The target is a rubrerythrin diiron-binding domain-containing protein from Desulfuribacillus.

Target sequence: MAGGVSQIELTKVAFDQAVESKEEMIKKTAKVIQIIDDIEVRKLLEEFIVQDEQHVKMLKDKMDKLHLV

Starting nanobody, numbered sequentially rather than by an antibody scheme: QVQLVETGGGLVQPGGSLKLSCAASGSSINKLNMGWYRQAPGKQRELVATMLPSGFSFSEDSVKGRFTISRDNAKNTVYLQMNSLKPEDTAVYYCNAYVFRPTPSNYWGQGTQVTVSS

Predicted starting complex, target first:
């Protein structure tokens, strides 16, 4: 009998939401960089993108190792 | 000095598909923020899709699910696969490369015309 949401399903949902949130931030930041003139602000935002990309890679790698994909 | 040459435009019927290419020279595309933009008659140029140096990519909401940006680093070429084309996709499509360092610079191709009509 199917009941509640399994821990596997909850874990997958949490990972999917974390990845989606990071990817949306990357998208928004990439657009802002194109319109900001201040080079120091652009440099900081680029560093944030790189960090978020690293987080997405880590999340996806862990999902694969846990067989959640 | 980044030089960009778009190819692959043409006339296509609604519902059809087309794949644009943007051949780059002067820098490796895996070091550039690559993008596709389009400009329809009487409208402002708008972003369609982006490919970051890491390979992370996204398409804008107006074409999400229909257009996909991709790249082939060995050929130093970026692509735009356009599916389920609509008359409102008619525009000149431009390839863009954004170089952040050492000084922010934008490079544009000459554009390629895509016309979606019966």
């Amino acid at each position: 009998m199917a009941g509640g949401v399994s821990q596997i399903e909850l874990t997958k949902v949490a990972f999917d939401q974390a990845v989606e949130s990071k990817e949306e931030m990357i998208k928004k930041t990439a657009k802002v960089i194109q319109i900001i003139d201040d080079i120091e602000v652009r440099k900081l935002l680029e560093e944030f993108i790189v960090q978020d990309e690293q987080h997405v890679k880590m999340l996806k790698d862990k999902m694969d190792k846990l067989h959640l994909v | 000095q980044v030089q960009l040459v778009e190819t692959g435009g043409g006339l296509v019927q609604p519902g059809g598909s087309l794949k644009l290419s943007c051949a780059a020279s002067g820098s490796s595309i895996n070091k550039l923020n690559m993008g596709w933009y389009r400009q329809a008659p009487g409208k402002q140029r708008e972003l369609v899709a982006t490919m970051l140096p890491s390979g992370f990519s996204f398409s804008e909401d107006s074409v999400k699910g229909r257009f996909t940006i991709s790249r082939d680093n060995a050929k130093n070429t970026v692509y735009l696969q356009m599916n389920s084309l609509k008359p409102e996709d008619t525009a000149v499509y431009y390839c863009n490369a954004y170089v952040f360092r050492p000084t922010p610079s934008n490079y544009w191709g000459q554009g390629t015309q895509v016309t979606v009509s019966s």

All structures and binding effects here are computed predictions, not experimental measurements.

How would Phe100Trp + Pro102Ser change the interaction with the target? In the starting design, our first reference, CDR3's Phe100 rests against the target's Arg42, Lys43 and Glu46, while Pro102 grazes Ile39. The pair is predicted to strengthen it. Trp100 lies against Glu46 and Ile49, and Ser102 still grazes Ile39. The binder's Tyr98 now packs against Arg42, and its Arg101 trades a salt bridge to Glu46 for a backbone hydrogen bond. The larger ring may help by reaching hydrophobic Ile49, though the two substitutions can't be separated. This variant becomes the reference.

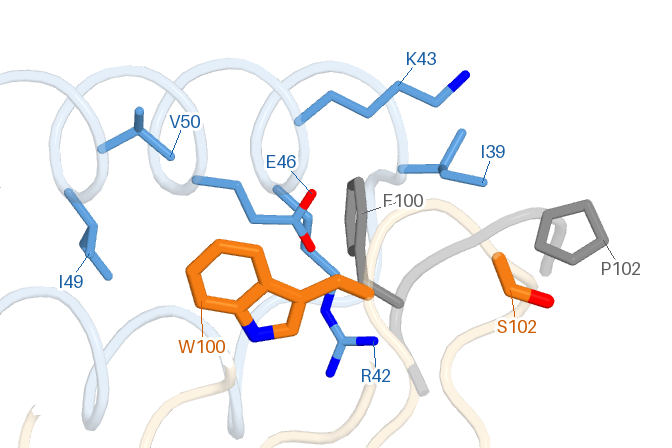
Phe100Trp + Pro102Ser, with old side chains in gray, new ones in orange and target residues, including Arg42, Glu46 and Ile49, in blue. Throughout, dashed lines are the polar contacts of just the one model drawn; the text follows the consensus of the predictions, so the two can differ.

What happens to binding if we go with Asn33Pro + Asn96Asp? Both asparagines, in CDR1 and CDR3 respectively, just brush the target's Gln34. Predicted binding gets much weaker, and no reliable pose emerges. Proline may distort the backbone, or aspartate may put a charge in a sheltered spot, but there are no contacts to check either idea against. The reference stays.

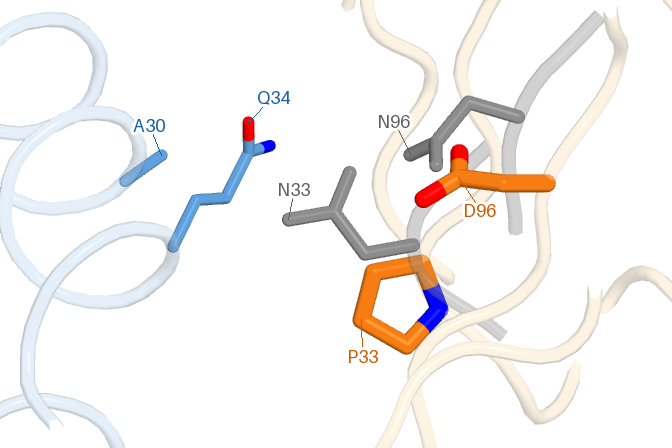
Asn33Pro + Asn96Asp near the target's Ala30 and Gln34.

Does Asn33Val + Pro104Asn + Asn106Gly give better affinity than the reference has? Asn33 and Asn106 lightly touch the target's Gln34, and Pro104 sits against its Arg42. Yes, predicted affinity is much better. Val33 packs against Gln34, Asn104 makes a backbone hydrogen bond to Arg42, and Gly106 has no stable contact. The binder also gains hydrogen bonds from Thr50 to Gln34 and from Tyr98 to Glu46, and its Glu60 packs against the target's Lys31. A compact nonpolar residue at 33 and a more flexible CDR3 may together let it settle closer. All three substitutions join the reference.

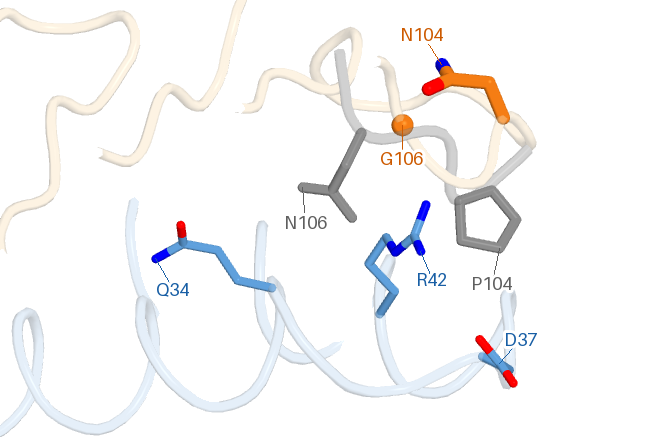
Pro104Asn and Asn106Gly with the target's Gln34, Asp37 and Arg42.

How does Leu32Tyr + Ser57Ala + Thr103Glu alter the way the binder recognises the target? Of the old residues, only Thr103 has a steady contact, with the target's Ile39. Modelled recognition worsens sharply. None of the new residues engages the target. Three binder contacts also go: Val33 and Thr50 with the target's Gln34, and Leu52 with its Ala30. Call these the central contacts. Glutamate is probably a poor partner for hydrophobic Ile39, although the other substitutions may contribute. None is kept.

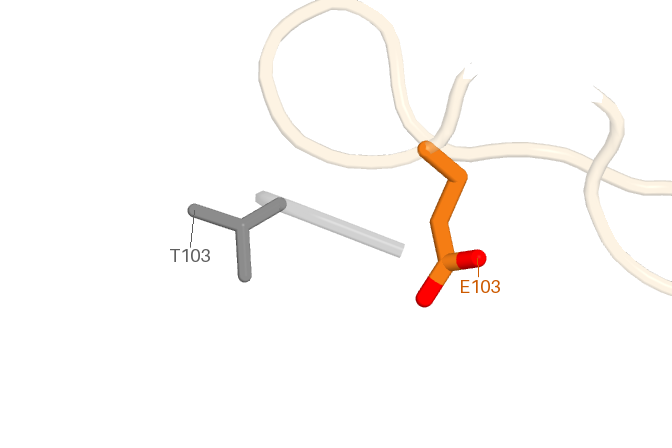
Thr103Glu, with the old binder laid onto the new pose and no target residue near enough to draw.

How would Leu52Phe + Phe58Trp change the interaction? In CDR2, Leu52 leans on the target's Ala30, and Phe58 lies across its Lys27, Ala30 and Lys31. The pair is expected to weaken it greatly. Phe52 keeps Ala30 and reaches Ile49, while Trp58 loses Lys31. The binder's Phe56 picks up Lys27, but Val33 and Thr50 let go of Gln34. Two larger rings over one small alanine may prop the binder away from the helix, so the new contacts come at a price. The reference is unchanged.

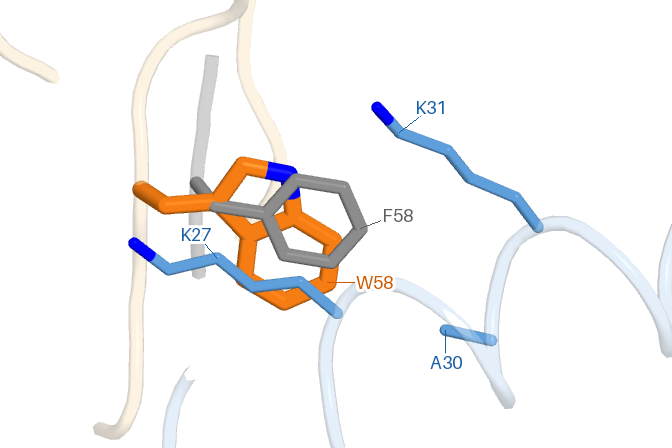
Phe58Trp against the target's Lys27, Ala30 and Lys31.

What happens to binding with Val33Ser + Met34Thr + Arg101His? Val33 packs against the target's Gln34, which Met34 only skims. Arg101 has a backbone hydrogen bond to the target's Glu46 and a salt bridge to Glu47. Binding gets weaker in the prediction. Ser33 and Thr34 make no steady contact, and the other central contacts disappear too. His101 keeps the backbone bond and adds another hydrogen bond to Glu46, but loses the salt bridge. Giving up both valine's nonpolar surface and arginine's charge plausibly explains the drop. The variant is set aside.

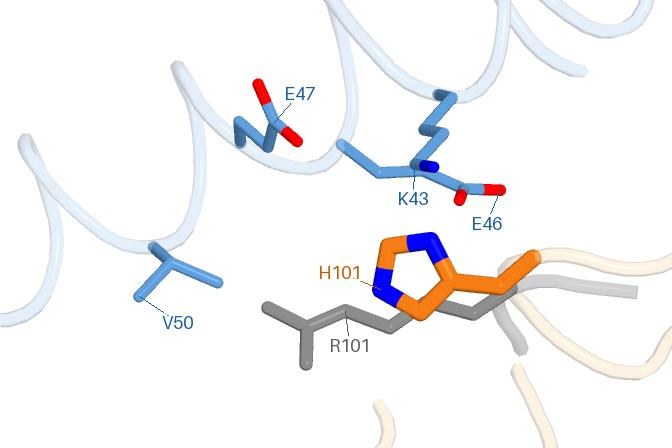
Arg101His beside the target's Lys43, Glu46, Glu47 and Val50.

Does Lys31Arg + Val99Asp + Thr103Pro improve on the reference's affinity? The binder's Lys31 and Val99 have no steady contacts, and Thr103 rests on the target's Ile39. No, computed affinity is far poorer, and the pose shifts. Arg31 stays unengaged, Asp99 makes a backbone hydrogen bond to the target's Arg42, and Pro103 merely grazes Asp37 and Arg42. New contacts form elsewhere, but the central ones are lost. A charge and a proline in CDR3 may reshape the loop enough to move the whole binder. The reference stands.

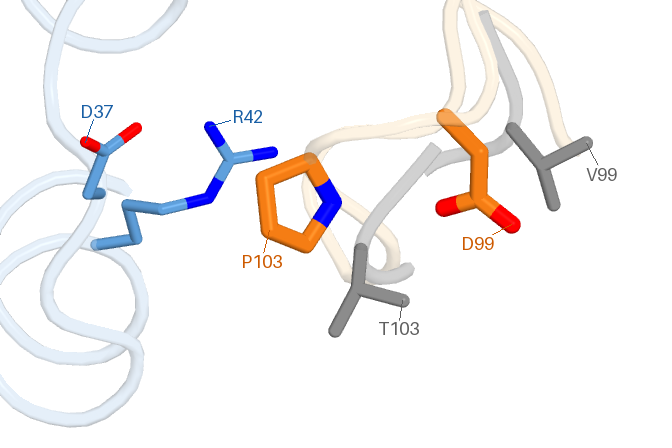
Thr103Pro and Val99Asp near the target's Asp37 and Arg42, with the old binder laid onto the new pose.

How does Met34Leu + Ser102Trp alter recognition? Both old residues are marginal, with Met34 brushing the target's Gln34 and Ser102 its Ile39 and Arg42. Predicted recognition becomes much worse. Leu34 has no stable contact, and Trp102 makes a backbone hydrogen bond to Arg42 without finding anything to pack against. The central contacts vanish. Either substitution could be disturbing the loops, but the contacts don't say which. Neither is carried forward.

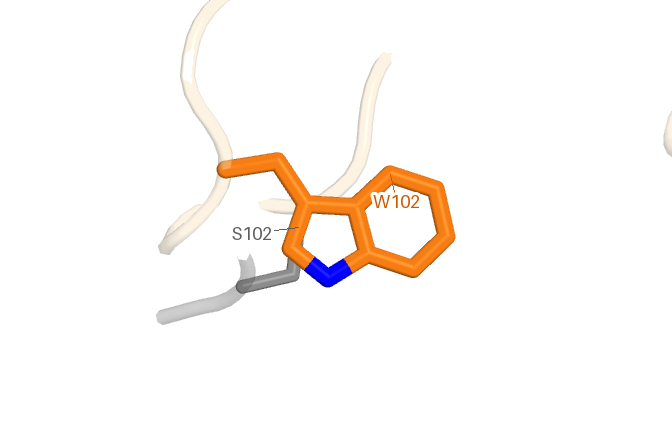
Ser102Trp, with no target residue close enough to show.

How would Phe58Tyr + Ser105Gln change the interaction? Phe58 covers the target's Lys27, Ala30 and Lys31, while Ser105 hardly touches Arg42. The prediction is that they would weaken it. Tyr58 holds only Lys27, and Gln105 has no steady partner. The binder's Tyr98 gains Gln34 and its Asn104 hydrogen-bonds to Asp37, but the central contacts go. Tyrosine's hydroxyl may fit badly on a patch made of alanine and the carbon stems of lysines. We keep the reference.

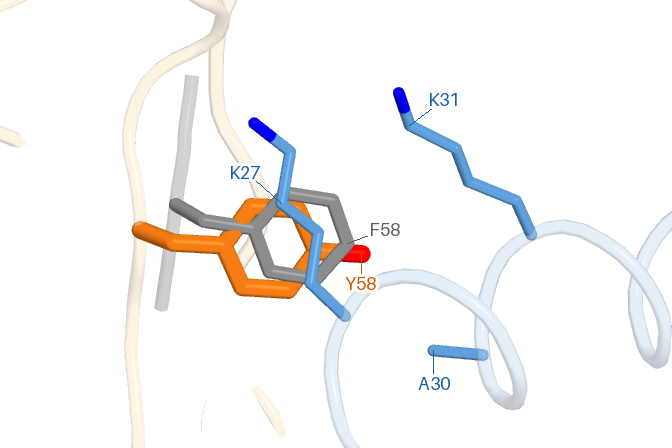
Phe58Tyr with the target's Lys27, Ala30 and Lys31.

What happens to binding if we choose Phe58Tyr + Tyr98Asn? Phe58 occupies the same patch, and Tyr98 packs against the target's Ile33 and Arg42 and hydrogen-bonds to Glu46. Modelled binding gets far weaker. Tyr58 again holds only Lys27, Asn98 loses touch with the target, and the central contacts go, though the binder's Arg101 regains its salt bridge to Glu46. The drop is larger than with Phe58Tyr + Ser105Gln, suggesting that a short polar residue can't replace the packing at 98. The pair is discarded.

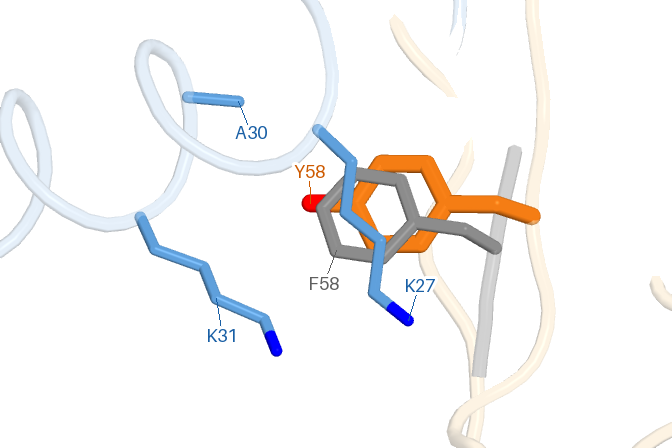
Phe58Tyr alongside target residues Lys27, Ala30 and Lys31.

Does Ser54Trp + Phe58Asn bring better affinity? Ser54 hydrogen-bonds to the target's Glu53, and Phe58 spans Lys27, Ala30 and Lys31. No, expected affinity is much poorer, and the model can't place the binder with confidence. Asparagine offers little of phenylalanine's nonpolar surface, and tryptophan may crowd the space beside Glu53, but both explanations are guesses without a pose. The reference remains.

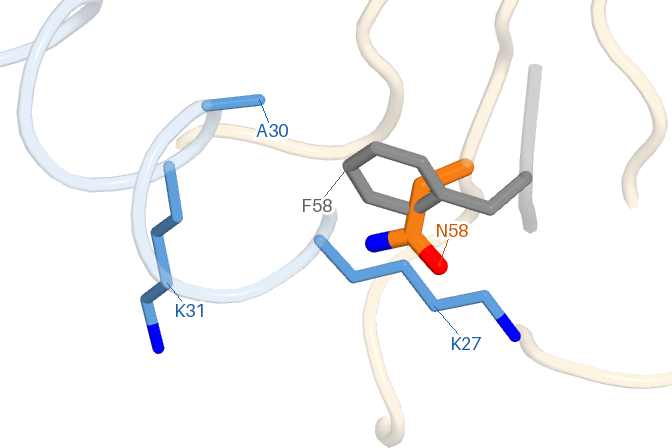
Phe58Asn near the target's Lys27, Ala30 and Lys31.

How does Gly35His + Phe56Asn alter recognition? The binder's Gly35 is only just in contact with the target's Gln34, and Phe56 lies on Glu23 and Ile26. Recognition is predicted to worsen greatly. His35 packs against Gln34 and hydrogen-bonds to it, while Asn56 swaps its packing for a hydrogen bond to Glu53. The central contacts are lost. Histidine may displace Gln34's existing partners, and asparagine is ill suited to covering Ile26. Neither substitution is adopted.

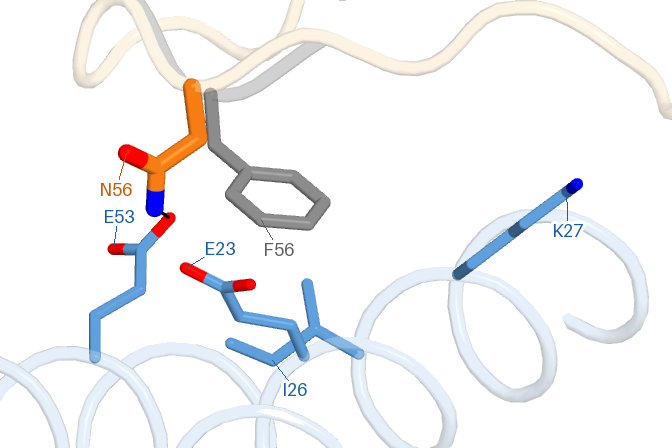
Phe56Asn among the target's Glu23, Ile26, Lys27 and Glu53.

How would Phe56Tyr + Phe58Asp change the interaction? Between them, these rings cover the target's Glu23, Ile26, Lys27, Ala30 and Lys31. The pair would weaken it substantially, according to the model. Tyr56 keeps Ile26 and hydrogen-bonds to the backbone of Glu23. Asp58 forms a salt bridge with Lys27 but leaves Ala30 and Lys31, the latter now touched by the binder's Leu47. An exposed charge pair probably can't repay the loss of a well-seated ring. The reference holds.

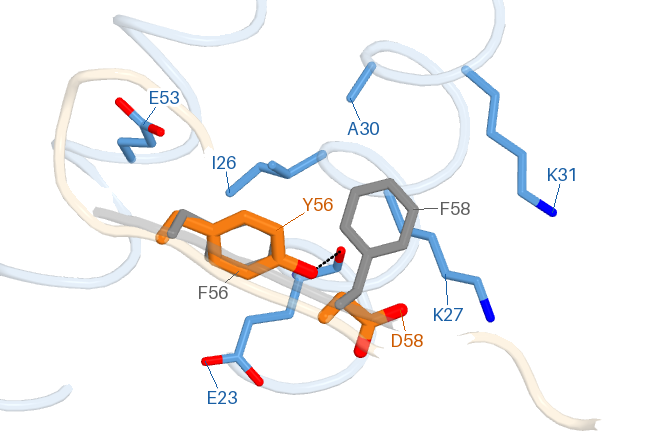
Phe56Tyr + Phe58Asp with target residues including Glu23, Ile26, Lys27 and Ala30.

What happens to binding with Ser54Arg + Tyr98Leu? Ser54 hydrogen-bonds to the target's Glu53, while Tyr98 touches Ile33 and Arg42 and hydrogen-bonds to Glu46. Nothing much happens, as predicted binding is roughly unchanged. Arg54 lies against Glu53 without a salt bridge, and Leu98 keeps the contact with Arg42. Both hydrogen bonds may be dispensable so long as position 98 supplies nonpolar bulk, though a gain at one site could mask a loss at the other. The reference is retained.

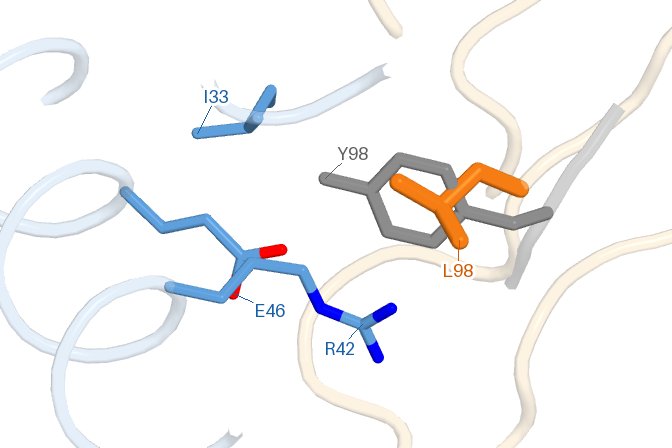
Tyr98Leu with the target's Ile33, Arg42 and Glu46.

Does Gly35Ser + Phe58Tyr + Trp100Tyr give better affinity? Gly35 skims the target's Gln34, Phe58 covers Lys27, Ala30 and Lys31, and Trp100 rests on Glu46 and Ile49. No, predicted affinity is far poorer. Ser35 hydrogen-bonds to Gln34, but Tyr58 loses Ala30 and Tyr100 loses Ile49. The binder's Val33, Leu52 and Glu60 also shed packing contacts. One new polar bond seems a poor exchange for so much nonpolar contact. All three substitutions are left behind.

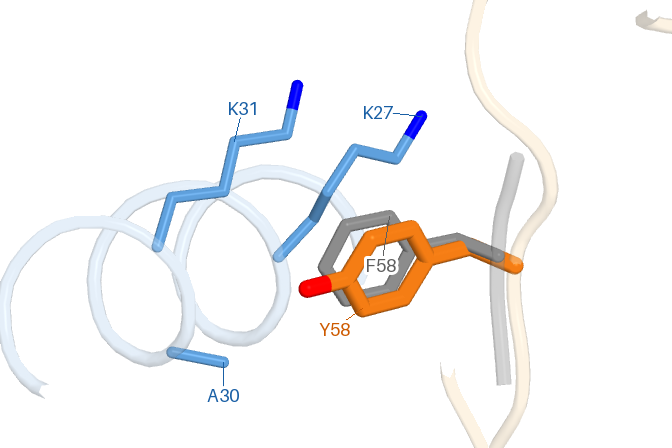
Phe58Tyr next to the target's Lys27, Ala30 and Lys31.

How does Ile29Val + Met34Ser alter recognition? In CDR1, Ile29 has no steady contact and Met34 just reaches the target's Gln34. Modelled recognition improves. The new residues touch no more than the old ones did, but the binder's Val33 gains the target's Ile33 and Phe56 gains Lys27, while Asp61 loses its salt bridge to Lys27. The effect looks indirect, perhaps from smaller side chains letting CDR1 settle differently. This variant becomes the reference.

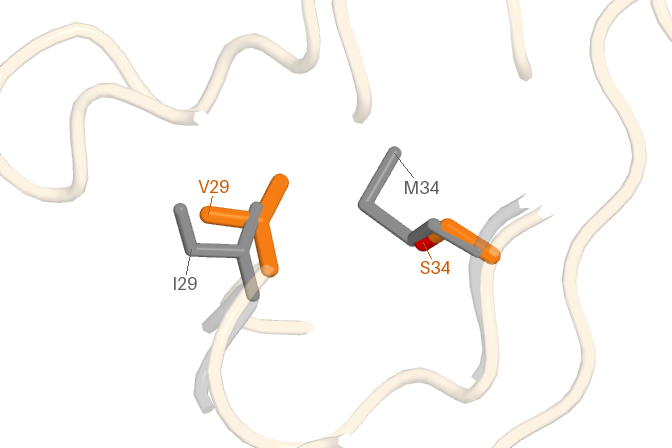
Met34Ser and Ile29Val, with no target residue near enough to appear.

How would Thr50Asn + Phe58Leu change the interaction? Thr50 hydrogen-bonds to the target's Gln34, and Phe58 packs across Lys27, Ala30 and Lys31. They are predicted to weaken it severely, leaving no trustworthy pose. Leucine may lack the flat face this patch suits, and asparagine may not reproduce threonine's bonding geometry, but no contacts are available to confirm either. The reference is unchanged.

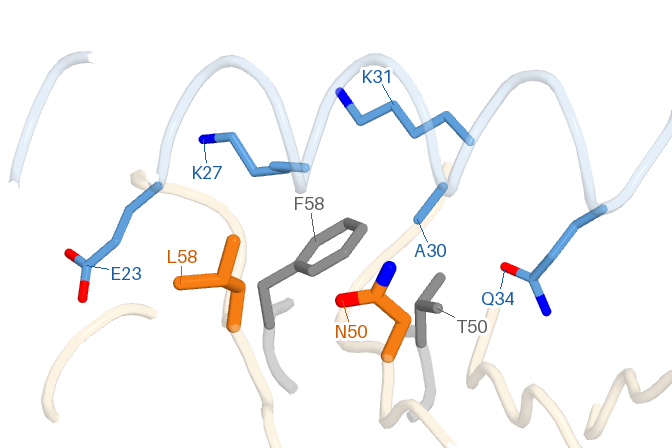
Phe58Leu and Thr50Asn with target residues including Lys27, Ala30, Lys31 and Gln34.

What happens to binding if we go with Leu52Val + Ser105Arg? Leu52 sits on the target's Ala30, and Ser105 has no stable contact. Computed binding gets much weaker. Arg105 forms a salt bridge with the target's Asp37, but Val52 only grazes Ala30 and Glu53, and the binder's Val33 loses the target's Ile33. Valine is probably too short for a space that phenylalanine seemed to overfill. Neither substitution is kept.

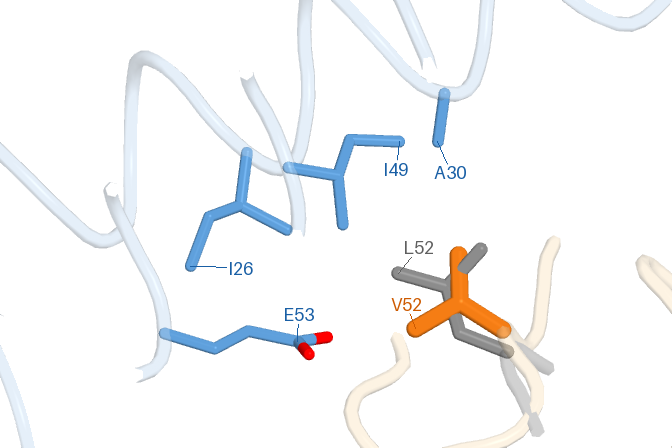
Leu52Val among the target's Ile26, Ala30, Ile49 and Glu53.

The best design overall carries Ile29Val + Asn33Val + Met34Ser + Phe100Trp + Pro102Ser + Pro104Asn + Asn106Gly. It is predicted to bind far better than the starting nanobody, with a confidently modelled interface.

Final sequence: QVQLVETGGGLVQPGGSLKLSCAASGSSVNKLVSGWYRQAPGKQRELVATMLPSGFSFSEDSVKGRFTISRDNAKNTVYLQMNSLKPEDTAVYYCNAYVWRSTNSGYWGQGTQVTVSS

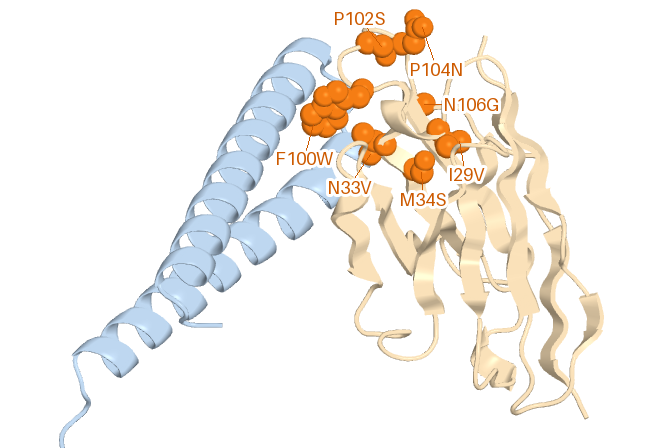
The final complex, with the target in pale blue, the binder in pale orange and side chains that differ from the start as orange spheres.

So what does this target want? Every variant combines substitutions, so preferences at single positions are inferences. Along the target's helix from Glu23 to Gln34, the predictions favor closely fitted nonpolar side chains: Phe56 over Ile26, Phe58 over Lys27, Ala30 and Lys31, Leu52 on Ala30, and Val33 against Ile33 and Gln34. Gln34 also takes hydrogen bonds from the binder's Thr50 and Tyr37, and the target's Lys31 pairs with Glu60.

On the neighbouring helix, the predictions favor Trp100 reaching the target's Ile49, tyrosine or perhaps leucine at 98 against Arg42, and a positive Arg101 by Glu46 and Glu47. Thr103 rests on Ile39, while Ser102 and Asn104 make backbone hydrogen bonds to Arg42.

They argue against replacing Phe58, since every variant that does so fares worse, and against resizing Leu52 or adding a side chain at Gly35. Above all, they discourage trading fitted packing for an isolated hydrogen bond or salt bridge, especially when that loosens the binder's hold on the target's Ala30 and Gln34.